Client: The target is the sulfurtransferase TusA, from Pseudomonadota.

Target sequence: MDWDQELDARGLLCPLPVLKARKRLAGMAPGAILRLVSTDPAAVIDVPHFCVEAGHELIGTSEHDGEQAYLIRRGGSKG

Starting antibody Fv, numbered sequentially along each chain: VH: DVQLQESGPSLVKPSQTLSLTCSVTGDSISFQLWSWIRKFPGNRLEYMGFVLSKTLIEYNPSLKSRISITRDTSKNQYYLDLNSVTTEDTATYYCANIVKNYWGQGTLVTVSA VL: DIVLTQSPATLSVTPGNSVSLSCRASQSISDRLHWYQQKSHESPRLLIKYASTLHSGIPSRFSGSGSGTDFTLSINSVETEDFGMYFCQQILGGVITFGGGTKLEIK

This is the structural model for those sequences.
């Protein structure tokens, strides 16, 4: 799956990965996809919560060697 | 509307495996955090674990040796397997999405000889 | 594991009075604490998320405060429908846990 931007949040702890993702997504067009990379165990809970609260959509997840990646589609478009 | 419904046996014998199904309608289970929680007769709640994906799964450490949470996205269902049950596993079992605050109605499972 | 200790275990109150319920975490969890109510024969009901944010549809007589290790759920002017169990839940560290609960009962 392709993405429009990537945000490397490896080594950052809650709430920093989500705070950085919030700022980055705010500057992206609705429908654009951010790939967020994290190593924080709390991100698996924080990222879904952030998506619901901010009106974005989690559309992909992966994990490899302790690195998590989340594909987040920026919401806010009227259909 | 999104609905969660637990199904499975109401009575399980000690040493057997307790297996429950959560059927989800009105939303896809993909890329959402799906949980099992149980309430004991003394009204204590225990978070059992969650599944977000095939590789993003977390279990309560007290249950880690005997719990499995899996899913089938084609059926829009996720599952609980709890091995080697004892009478201490008697509880009301809930499936839930705690992020979106979706809850099933709960199913009582009694573990008894 | 992060242990959540709720006190008191039981709290008796006359309707119309106000109460505070305590939840203490064994280590700092920032604001990563939610509060739930559970009445008999019902599923848990989310009241407060992230220590102090009132969940949609919850009456304003409920409020939450605290950060770090000490958290409080306050109910101003308790109503008869408020009796039941109250649980705190922490969501930090990848492992979710509940506190032992506080039973709110009529005095």
């Amino acid at each position: 799956m392709d993405w429009d931007q990537e945000l490397d949040a490896r080594g950052l702890l809650c709430p920093l990965p989500v705070l950085k993702a919030r700022k980055r997504l705010a500057g992206m067009a609705p429908g654009a996809i951010l790939r967020l990379v994290s190593t924080d165990p709390a991100a698996v809970i924080d990222v879904p919560h952030f998506c619901v609260e901010a009106g974005h959509e989690l559309i992909g997840t992966s994990e490899h060697d302790g690195e998590q990646a989340y594909l987040i589609r920026r919401g806010g478009s009227k259909g | 509307d999104v609905q969660l419904q637990e199904s499975g046996p109401s009575l399980v014998k000690p040493s057997q495996t307790l297996s429950l199904t959560c059927s989800v309608t009105g939303d896809s289970i993909s890329f959402q955090l799906w949980s099992w929680i149980r309430k004991f007769p003394g009204n204590r709640l225990e978070y059992m674990g969650f599944v977000l994906s095939k590789t993003l799964i977390e279990y309560n450490p007290s249950l880690k040796s005997r719990i499995s949470i899996t899913r089938d996205t084609s059926k829009n269902q996720y599952y609980l397997d709890l091995n080697s049950v004892t009478t201490e596993d008697t509880a009301t079992y809930y499936c839930a999405n705690i992020v979106k605050n979706y809850w099933g109605q709960g199913t009582l499972v009694t573990v008894s000889a | 594991d992060i242990v959540l200790t709720q006190s008191p275990a039981t709290l008796s109150v006359t309707p119309g009075n106000s109460v505070s319920l305590s939840c203490r975490a064994s280590q700092s969890i920032s604001d990563r604490l939610h509060w739930y109510q559970q009445k008999s024969h019902e599923s848990p009901r989310l009241l407060i998320k992230y220590a102090s944010t009132l969940h949609s549809g919850i009456p304003s007589r409920f409020s939450g405060s605290g950060s770090g290790t000490d958290f409080t759920l306050s109910i101003n002017s308790v109503e008869t429908e408020d009796f039941g169990m109250y649980f705190c839940q922490q969501i930090l560290g990848g492992v979710i846990t509940f506190g032992g609960g506080t039973k709110l009962e009529i005095k």

Consultant: Every structure and effect here is computed from predicted complexes, not measured.

Client: Tell me what heavy leucine 52 to tyrosine, with light histidine 34 to asparagine, does to affinity.

Consultant: It lowers predicted affinity sharply. Heavy Leu52, in CDR-H2, rests on target Val44 and Thr61, while light His34 only grazes target His49. Tyrosine may be too bulky, but the mutant has no reliable pose to show that.

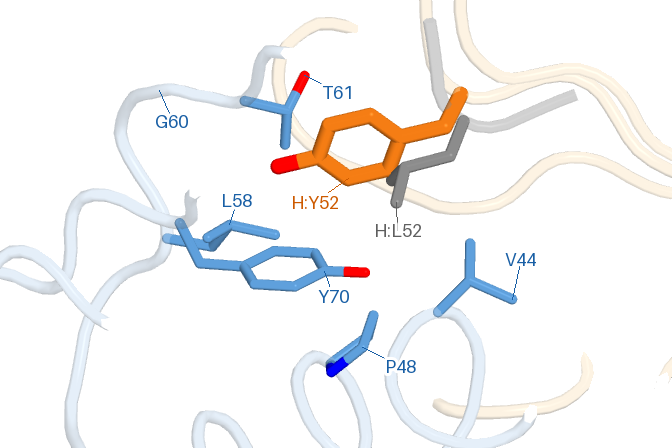
Heavy leucine 52 to tyrosine, laid onto the earlier pose near target Val44 and Thr61, with the old side chain gray, the new orange and the target blue. In every panel, a dashed line is a polar contact in that particular model; a bond that most other predictions lack is treated as absent in the text.

Client: Do heavy phenylalanine 31 to methionine and heavy leucine 56 to asparagine give the target a stronger partner?

Consultant: No, a far weaker one is predicted. Phe31 lies along the target strand from Leu58 to Gly60, and Leu56 covers target Val44, Thr61 and Glu63. The mutant cannot be placed confidently. Giving up a flat ring and a nonpolar side chain together plausibly loosens this edge.

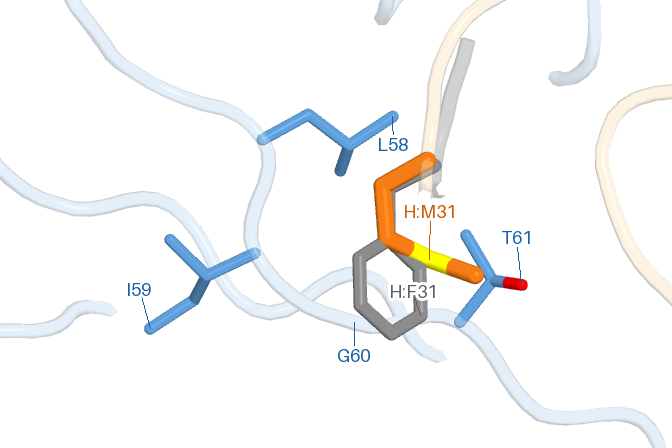
Heavy phenylalanine 31 to methionine, beside target Leu58 to Thr61.

Client: Would heavy isoleucine 98 to glutamine, with light tyrosine 50 to methionine, mature affinity?

Consultant: No, predicted affinity stays about flat. Heavy 98 loses only a faint touch on target His49. Light Met50 keeps tyrosine's contact with His49 but not with target Glu53, which suggests a ring is not essential there.

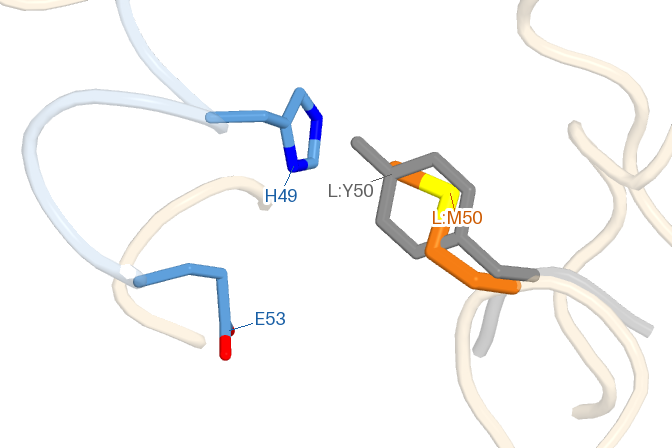
Light tyrosine 50 to methionine, with target His49 and Glu53.

Client: Does binding get worse or better with light arginine 32 to tyrosine and light leucine 92 to phenylalanine?

Consultant: Most likely neither, by the prediction. Tyr32 still meets target Cys14 but gives up the salt bridge to target Asp46, and Phe92 only skims Cys14, where leucine sits snugly. The bridge may be dispensable, or the rings may compensate.

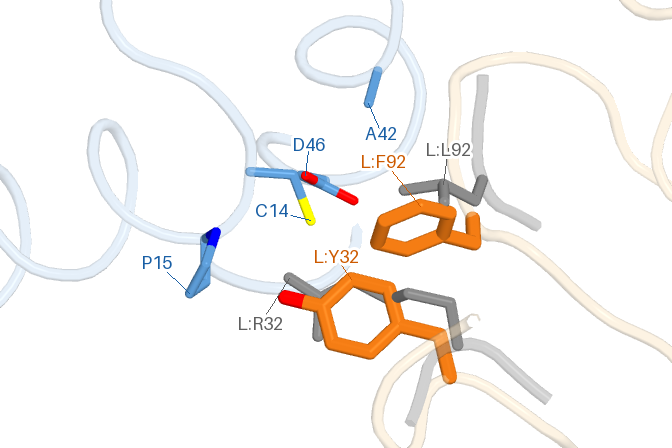
Light arginine 32 to tyrosine and leucine 92 to phenylalanine, near target Cys14 and Asp46.

Client: Rank light serine 30 to isoleucine, with light isoleucine 96 to leucine, against the template.

Consultant: The mutant is predicted to bind more strongly and becomes the template. Ser30, in CDR-L1, has no lasting contact, whereas isoleucine reaches target Cys14, whose sulfur suits nonpolar neighbors. Leu96 stays against target Ile45. The added contact is a plausible cause, though a better fit at 96 could contribute.

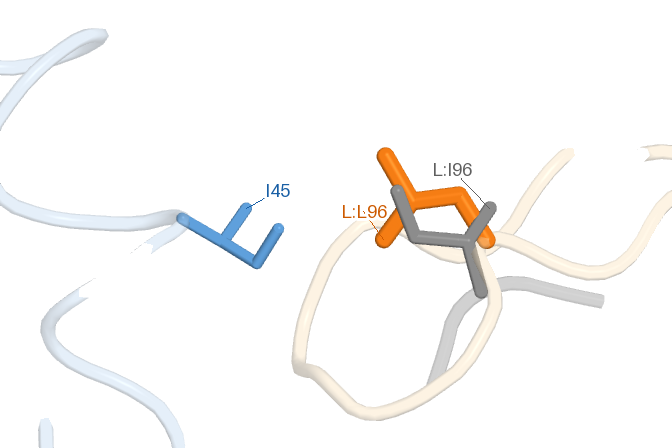
Light isoleucine 96 to leucine, with target Ile45.

Client: What do heavy lysine 100 to arginine and heavy asparagine 101 to aspartate do to affinity?

Consultant: They leave predicted affinity essentially unchanged. Arginine leans on target Val52 as lysine does, presumably through its long aliphatic stem. Neither residue at 101 engages the target steadily.

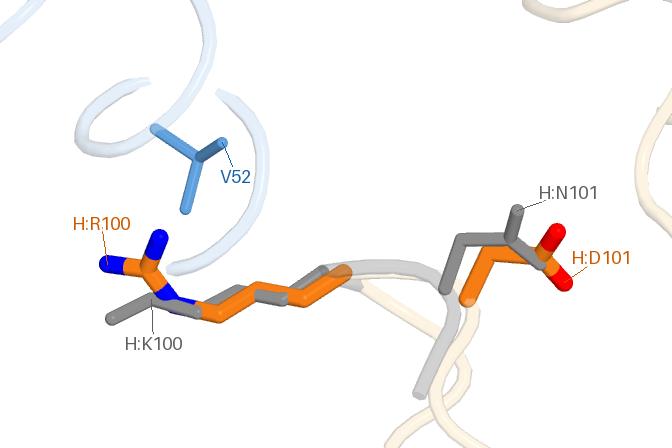
Heavy lysine 100 to arginine and asparagine 101 to aspartate, with target Val52.

Client: Do heavy leucine 52 to phenylalanine and light glycine 94 to phenylalanine make a stronger partner?

Consultant: No, a much weaker one in the model. Heavy Phe52 adds target Pro48 and Leu58 to leucine's contacts, and light Phe94 reaches target Pro41 and Val44 where glycine holds nothing. But heavy Phe31 loses Leu58. The rings may crowd the interface more than they fill it.

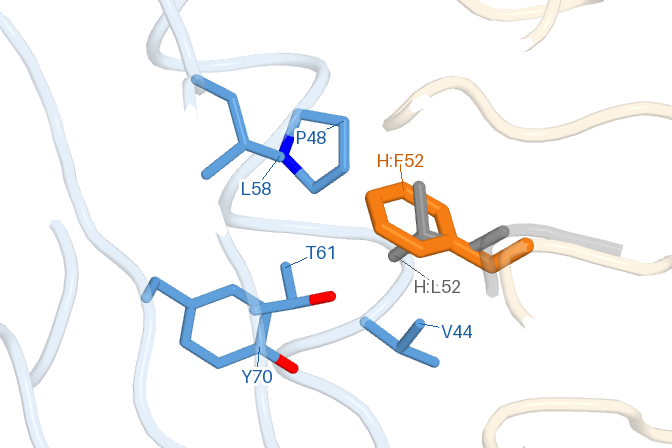
Heavy leucine 52 to phenylalanine, among target Val44, Pro48, Leu58 and Thr61.

Client: Would light isoleucine 91 to threonine, with light glycine 94 to phenylalanine, be affinity-maturing?

Consultant: No, predicted affinity erodes badly. Residue 91 trades target His49 for Ile45, Phe94 again meets target Pro41 and Val44, and light Lys49 loses a salt bridge to target Glu53. Phe94 is common to this mutant and the previous one, so CDR-L3 may need glycine's flexibility, though the edit is never tested alone.

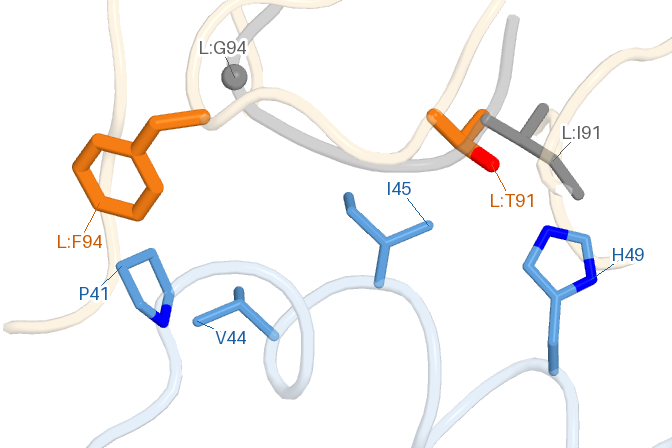
Light isoleucine 91 to threonine and glycine 94 to phenylalanine, near target Pro41, Val44, Ile45 and His49.

Client: Is binding worse or better with heavy phenylalanine 31 to aspartate and heavy threonine 55 to phenylalanine?

Consultant: Worse, the prediction says. Asp31 hydrogen-bonds to target Thr61, including its backbone, but lets go of target Leu58. Phe55 settles on target Glu63, which threonine only brushes, and light Tyr50 slips off target His49. The new bonds may not repay the cost of stripping water from a charge.

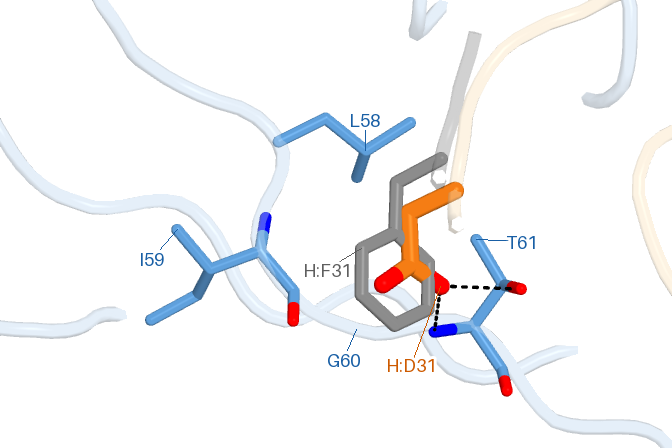
Heavy phenylalanine 31 to aspartate, beside target Leu58 to Thr61.

Client: Which binds more strongly, the template or heavy leucine 52 to serine with heavy isoleucine 98 to leucine?

Consultant: The template, by a wide predicted margin. Ser52 loses target Val44 and hardly reaches Thr61, while Leu98 remains marginal at target His49. Heavy Phe31 also leaves target Leu58, and light Tyr50 leaves His49. With larger and smaller replacements both faring poorly, I infer that leucine's size suits position 52.

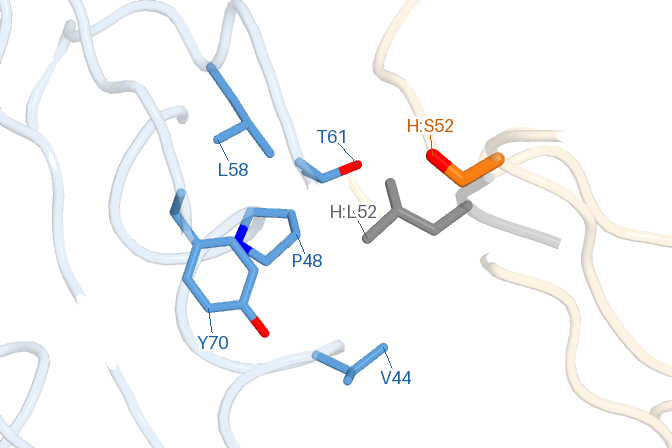
Heavy leucine 52 to serine, near target Val44 and Thr61.

Client: Tell me what heavy leucine 33 to glutamine and heavy phenylalanine 50 to glycine do to affinity.

Consultant: They cut predicted affinity steeply. Gln33 stays on target Ile45, but glycine cannot replace the ring covering target Val44 and Ile45. Elsewhere, heavy Leu52 gains target Pro48, light Tyr50 hydrogen-bonds to target His49, and light Ile30 moves from target Cys14 to Pro15. These shifts apparently cannot offset a gap and a polar group over a hydrophobic patch.

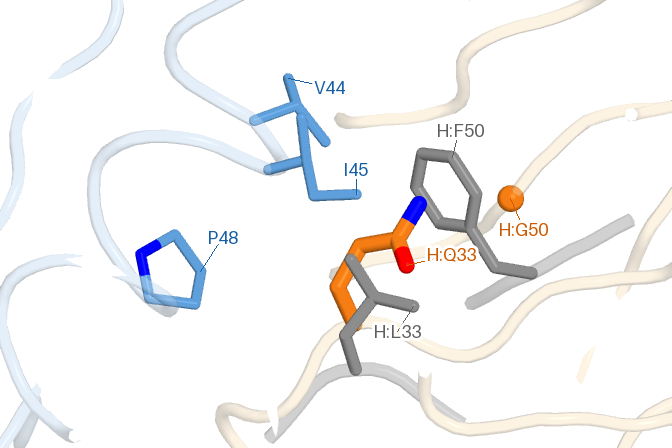
Heavy leucine 33 to glutamine and phenylalanine 50 to glycine, with target Val44, Ile45 and Pro48.

Client: Do light tyrosine 50 to phenylalanine and light glycine 93 to serine give a stronger partner?

Consultant: Yes, a stronger one is predicted, and it becomes the template. Light Phe50 keeps target His49 and Glu53 without the hydroxyl. Gly93 only grazes target Ile45, whereas serine nestles against target Ala42. A modest side chain may fill spare room there, but either edit could account for the gain.

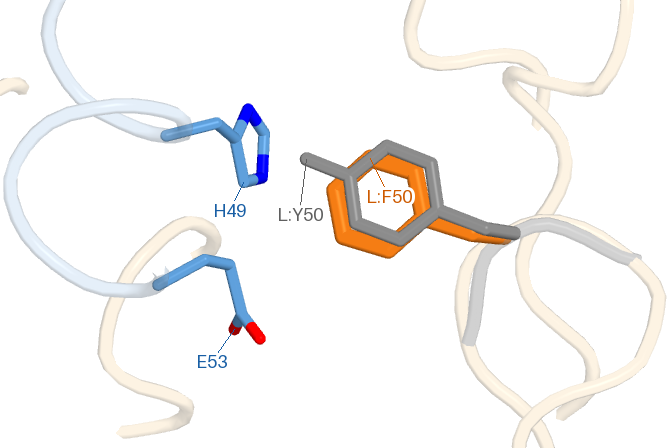
Light tyrosine 50 to phenylalanine, with target His49 and Glu53.

Client: Would heavy lysine 100 to valine, with light leucine 96 to tryptophan, mature affinity?

Consultant: No, it erodes predicted affinity severely. Val100 loses target Val52, and Trp96 spreads from target Ile45 onto Ala42. The whole pose moves: heavy Phe31 slides from the target's Leu58 to Gly60 stretch to Ser62 and Glu63, and heavy Phe50 picks up target Pro41. Tryptophan may act as a wedge while valine falls short.

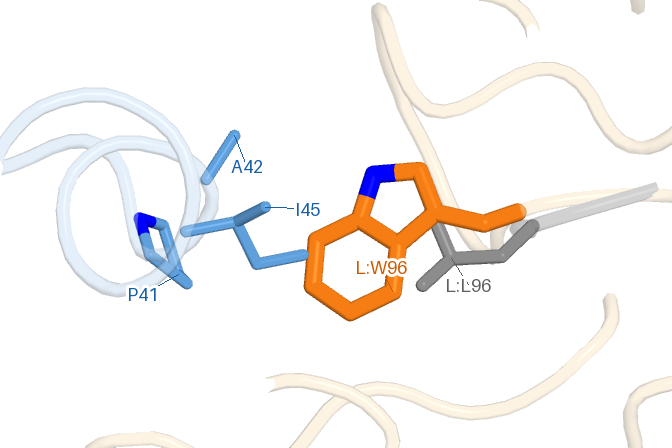
Light leucine 96 to tryptophan, with the old binder laid onto the new pose near target Pro41, Ala42 and Ile45.

Client: Does binding get worse or better with heavy valine 99 to leucine and light phenylalanine 50 to tryptophan?

Consultant: Worse, most likely, going by the model. Val99, in CDR-H3, fits against target Pro48, His49 and Val52, and leucine loses Val52. Light Trp50 keeps the old contacts and hydrogen-bonds to His49, and heavy Leu52 gains Pro48. Valine's compact shape may suit this helix better.

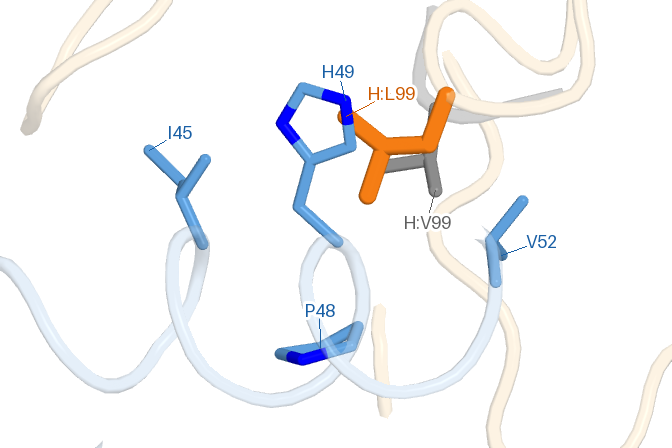
Heavy valine 99 to leucine, by target Pro48, His49 and Val52.

Client: Rank light arginine 32 to asparagine, with light glycine 94 to serine, against the template.

Consultant: The template is predicted to bind far more strongly. Asn32 loses the bridge to target Asp46, and Ser94 only skims target Pro41, Val44 and Ile45. Light Ile30 and Ser93 also release target Cys14 and Ala42. Since the Tyr32 mutant tolerates losing that bridge, I suspect lost bulk at 32 or the loss of Gly94.

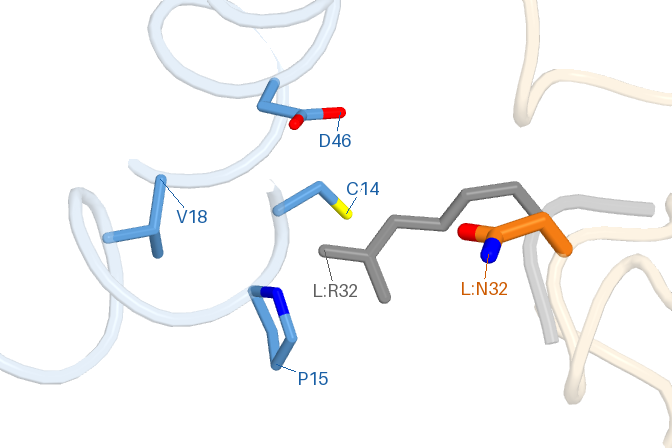
Light arginine 32 to asparagine, near target Cys14 and Asp46.

Client: What do heavy leucine 33 to isoleucine and light phenylalanine 50 to tryptophan do to affinity?

Consultant: They leave it about the same in the prediction. Ile33 keeps target Ile45 and adds Pro48, while Trp50 keeps its contacts and hydrogen-bonds to target Glu53. Light Arg32 gains target Cys14, but heavy Leu52 loses target Val44. Tryptophan seems tolerable here, which points toward Leu99 as the earlier liability.

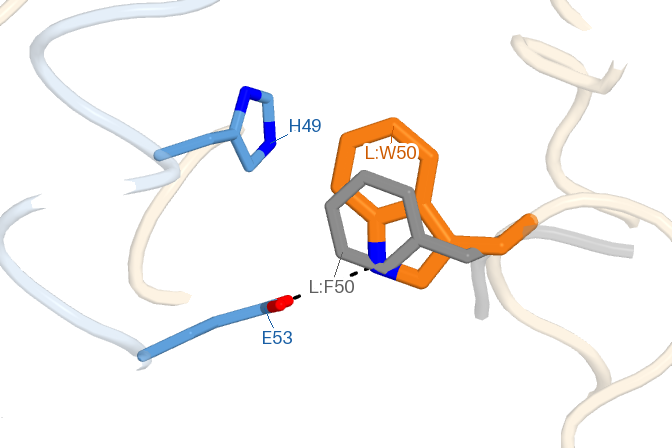
Light phenylalanine 50 to tryptophan, with target His49 and Glu53.

Client: Do heavy leucine 56 to valine and light phenylalanine 50 to glutamine make a stronger partner?

Consultant: No, a weaker one is predicted. The shorter Val56 keeps target Val44 but loses Thr61 and Glu63, and Gln50 retains only a faint touch on target His49. Heavy Ser53 gains a hydrogen bond to Thr61, but heavy Leu52 leaves Val44 and light Ile91 leaves His49. Thinner packing on both sides probably explains the decline.

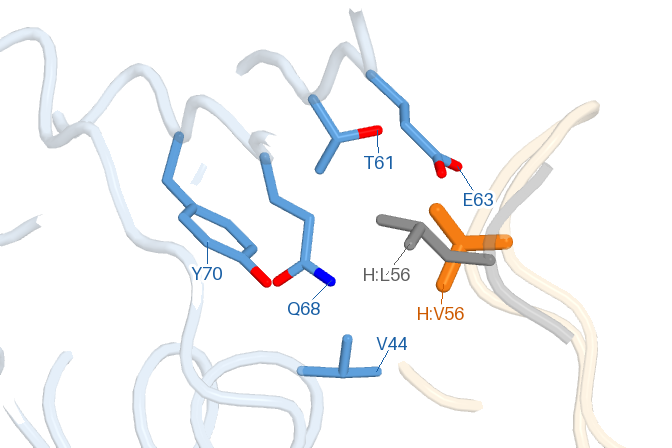
Heavy leucine 56 to valine, near target Val44, Thr61 and Glu63.

Client: Which design is best overall?

Consultant: The template with light serine 30 to isoleucine, tyrosine 50 to phenylalanine, glycine 93 to serine and isoleucine 96 to leucine, its heavy chain unchanged. It has a confidently modelled interface and is predicted to bind better than the start.

Its sequence: VH: DVQLQESGPSLVKPSQTLSLTCSVTGDSISFQLWSWIRKFPGNRLEYMGFVLSKTLIEYNPSLKSRISITRDTSKNQYYLDLNSVTTEDTATYYCANIVKNYWGQGTLVTVSA VL: DIVLTQSPATLSVTPGNSVSLSCRASQSIIDRLHWYQQKSHESPRLLIKFASTLHSGIPSRFSGSGSGTDFTLSINSVETEDFGMYFCQQILSGVLTFGGGTKLEIK

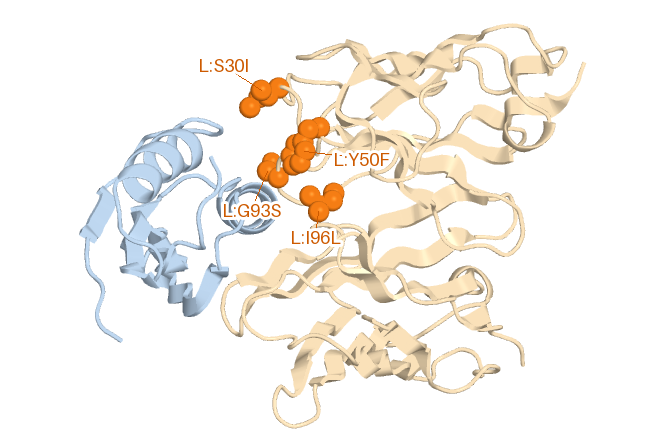
The final complex, with the target pale blue, the binder pale orange and the changed side chains as orange spheres.

Client: What does this target want from a binder?

Consultant: The predictions favor closely fitted nonpolar side chains along its helix. Target Val44 and Ile45 take heavy Phe50, Leu52 and Leu56, an aliphatic residue at heavy 33, and light Leu96. Target Pro48, His49 and Val52 suit compact heavy Val99, flanked by a long side chain at heavy 100, light Ile91 and a largely nonpolar light 50, preferably phenylalanine.

At the edges, the models favor heavy Phe31 on the target strand, light Ile30 and Leu92 on target Cys14, and light Ser93 by target Ala42. Light Arg32 and Lys49 pair with target Asp46 and Glu53, though the Asp46 bridge seems replaceable.

They disfavor resizing heavy 52, shrinking heavy 50 or 56, replacing light Gly94, putting tryptophan at light 96, and trading nonpolar packing for hydrogen bonds. Because every edit comes paired with another, each single-position preference remains an inference.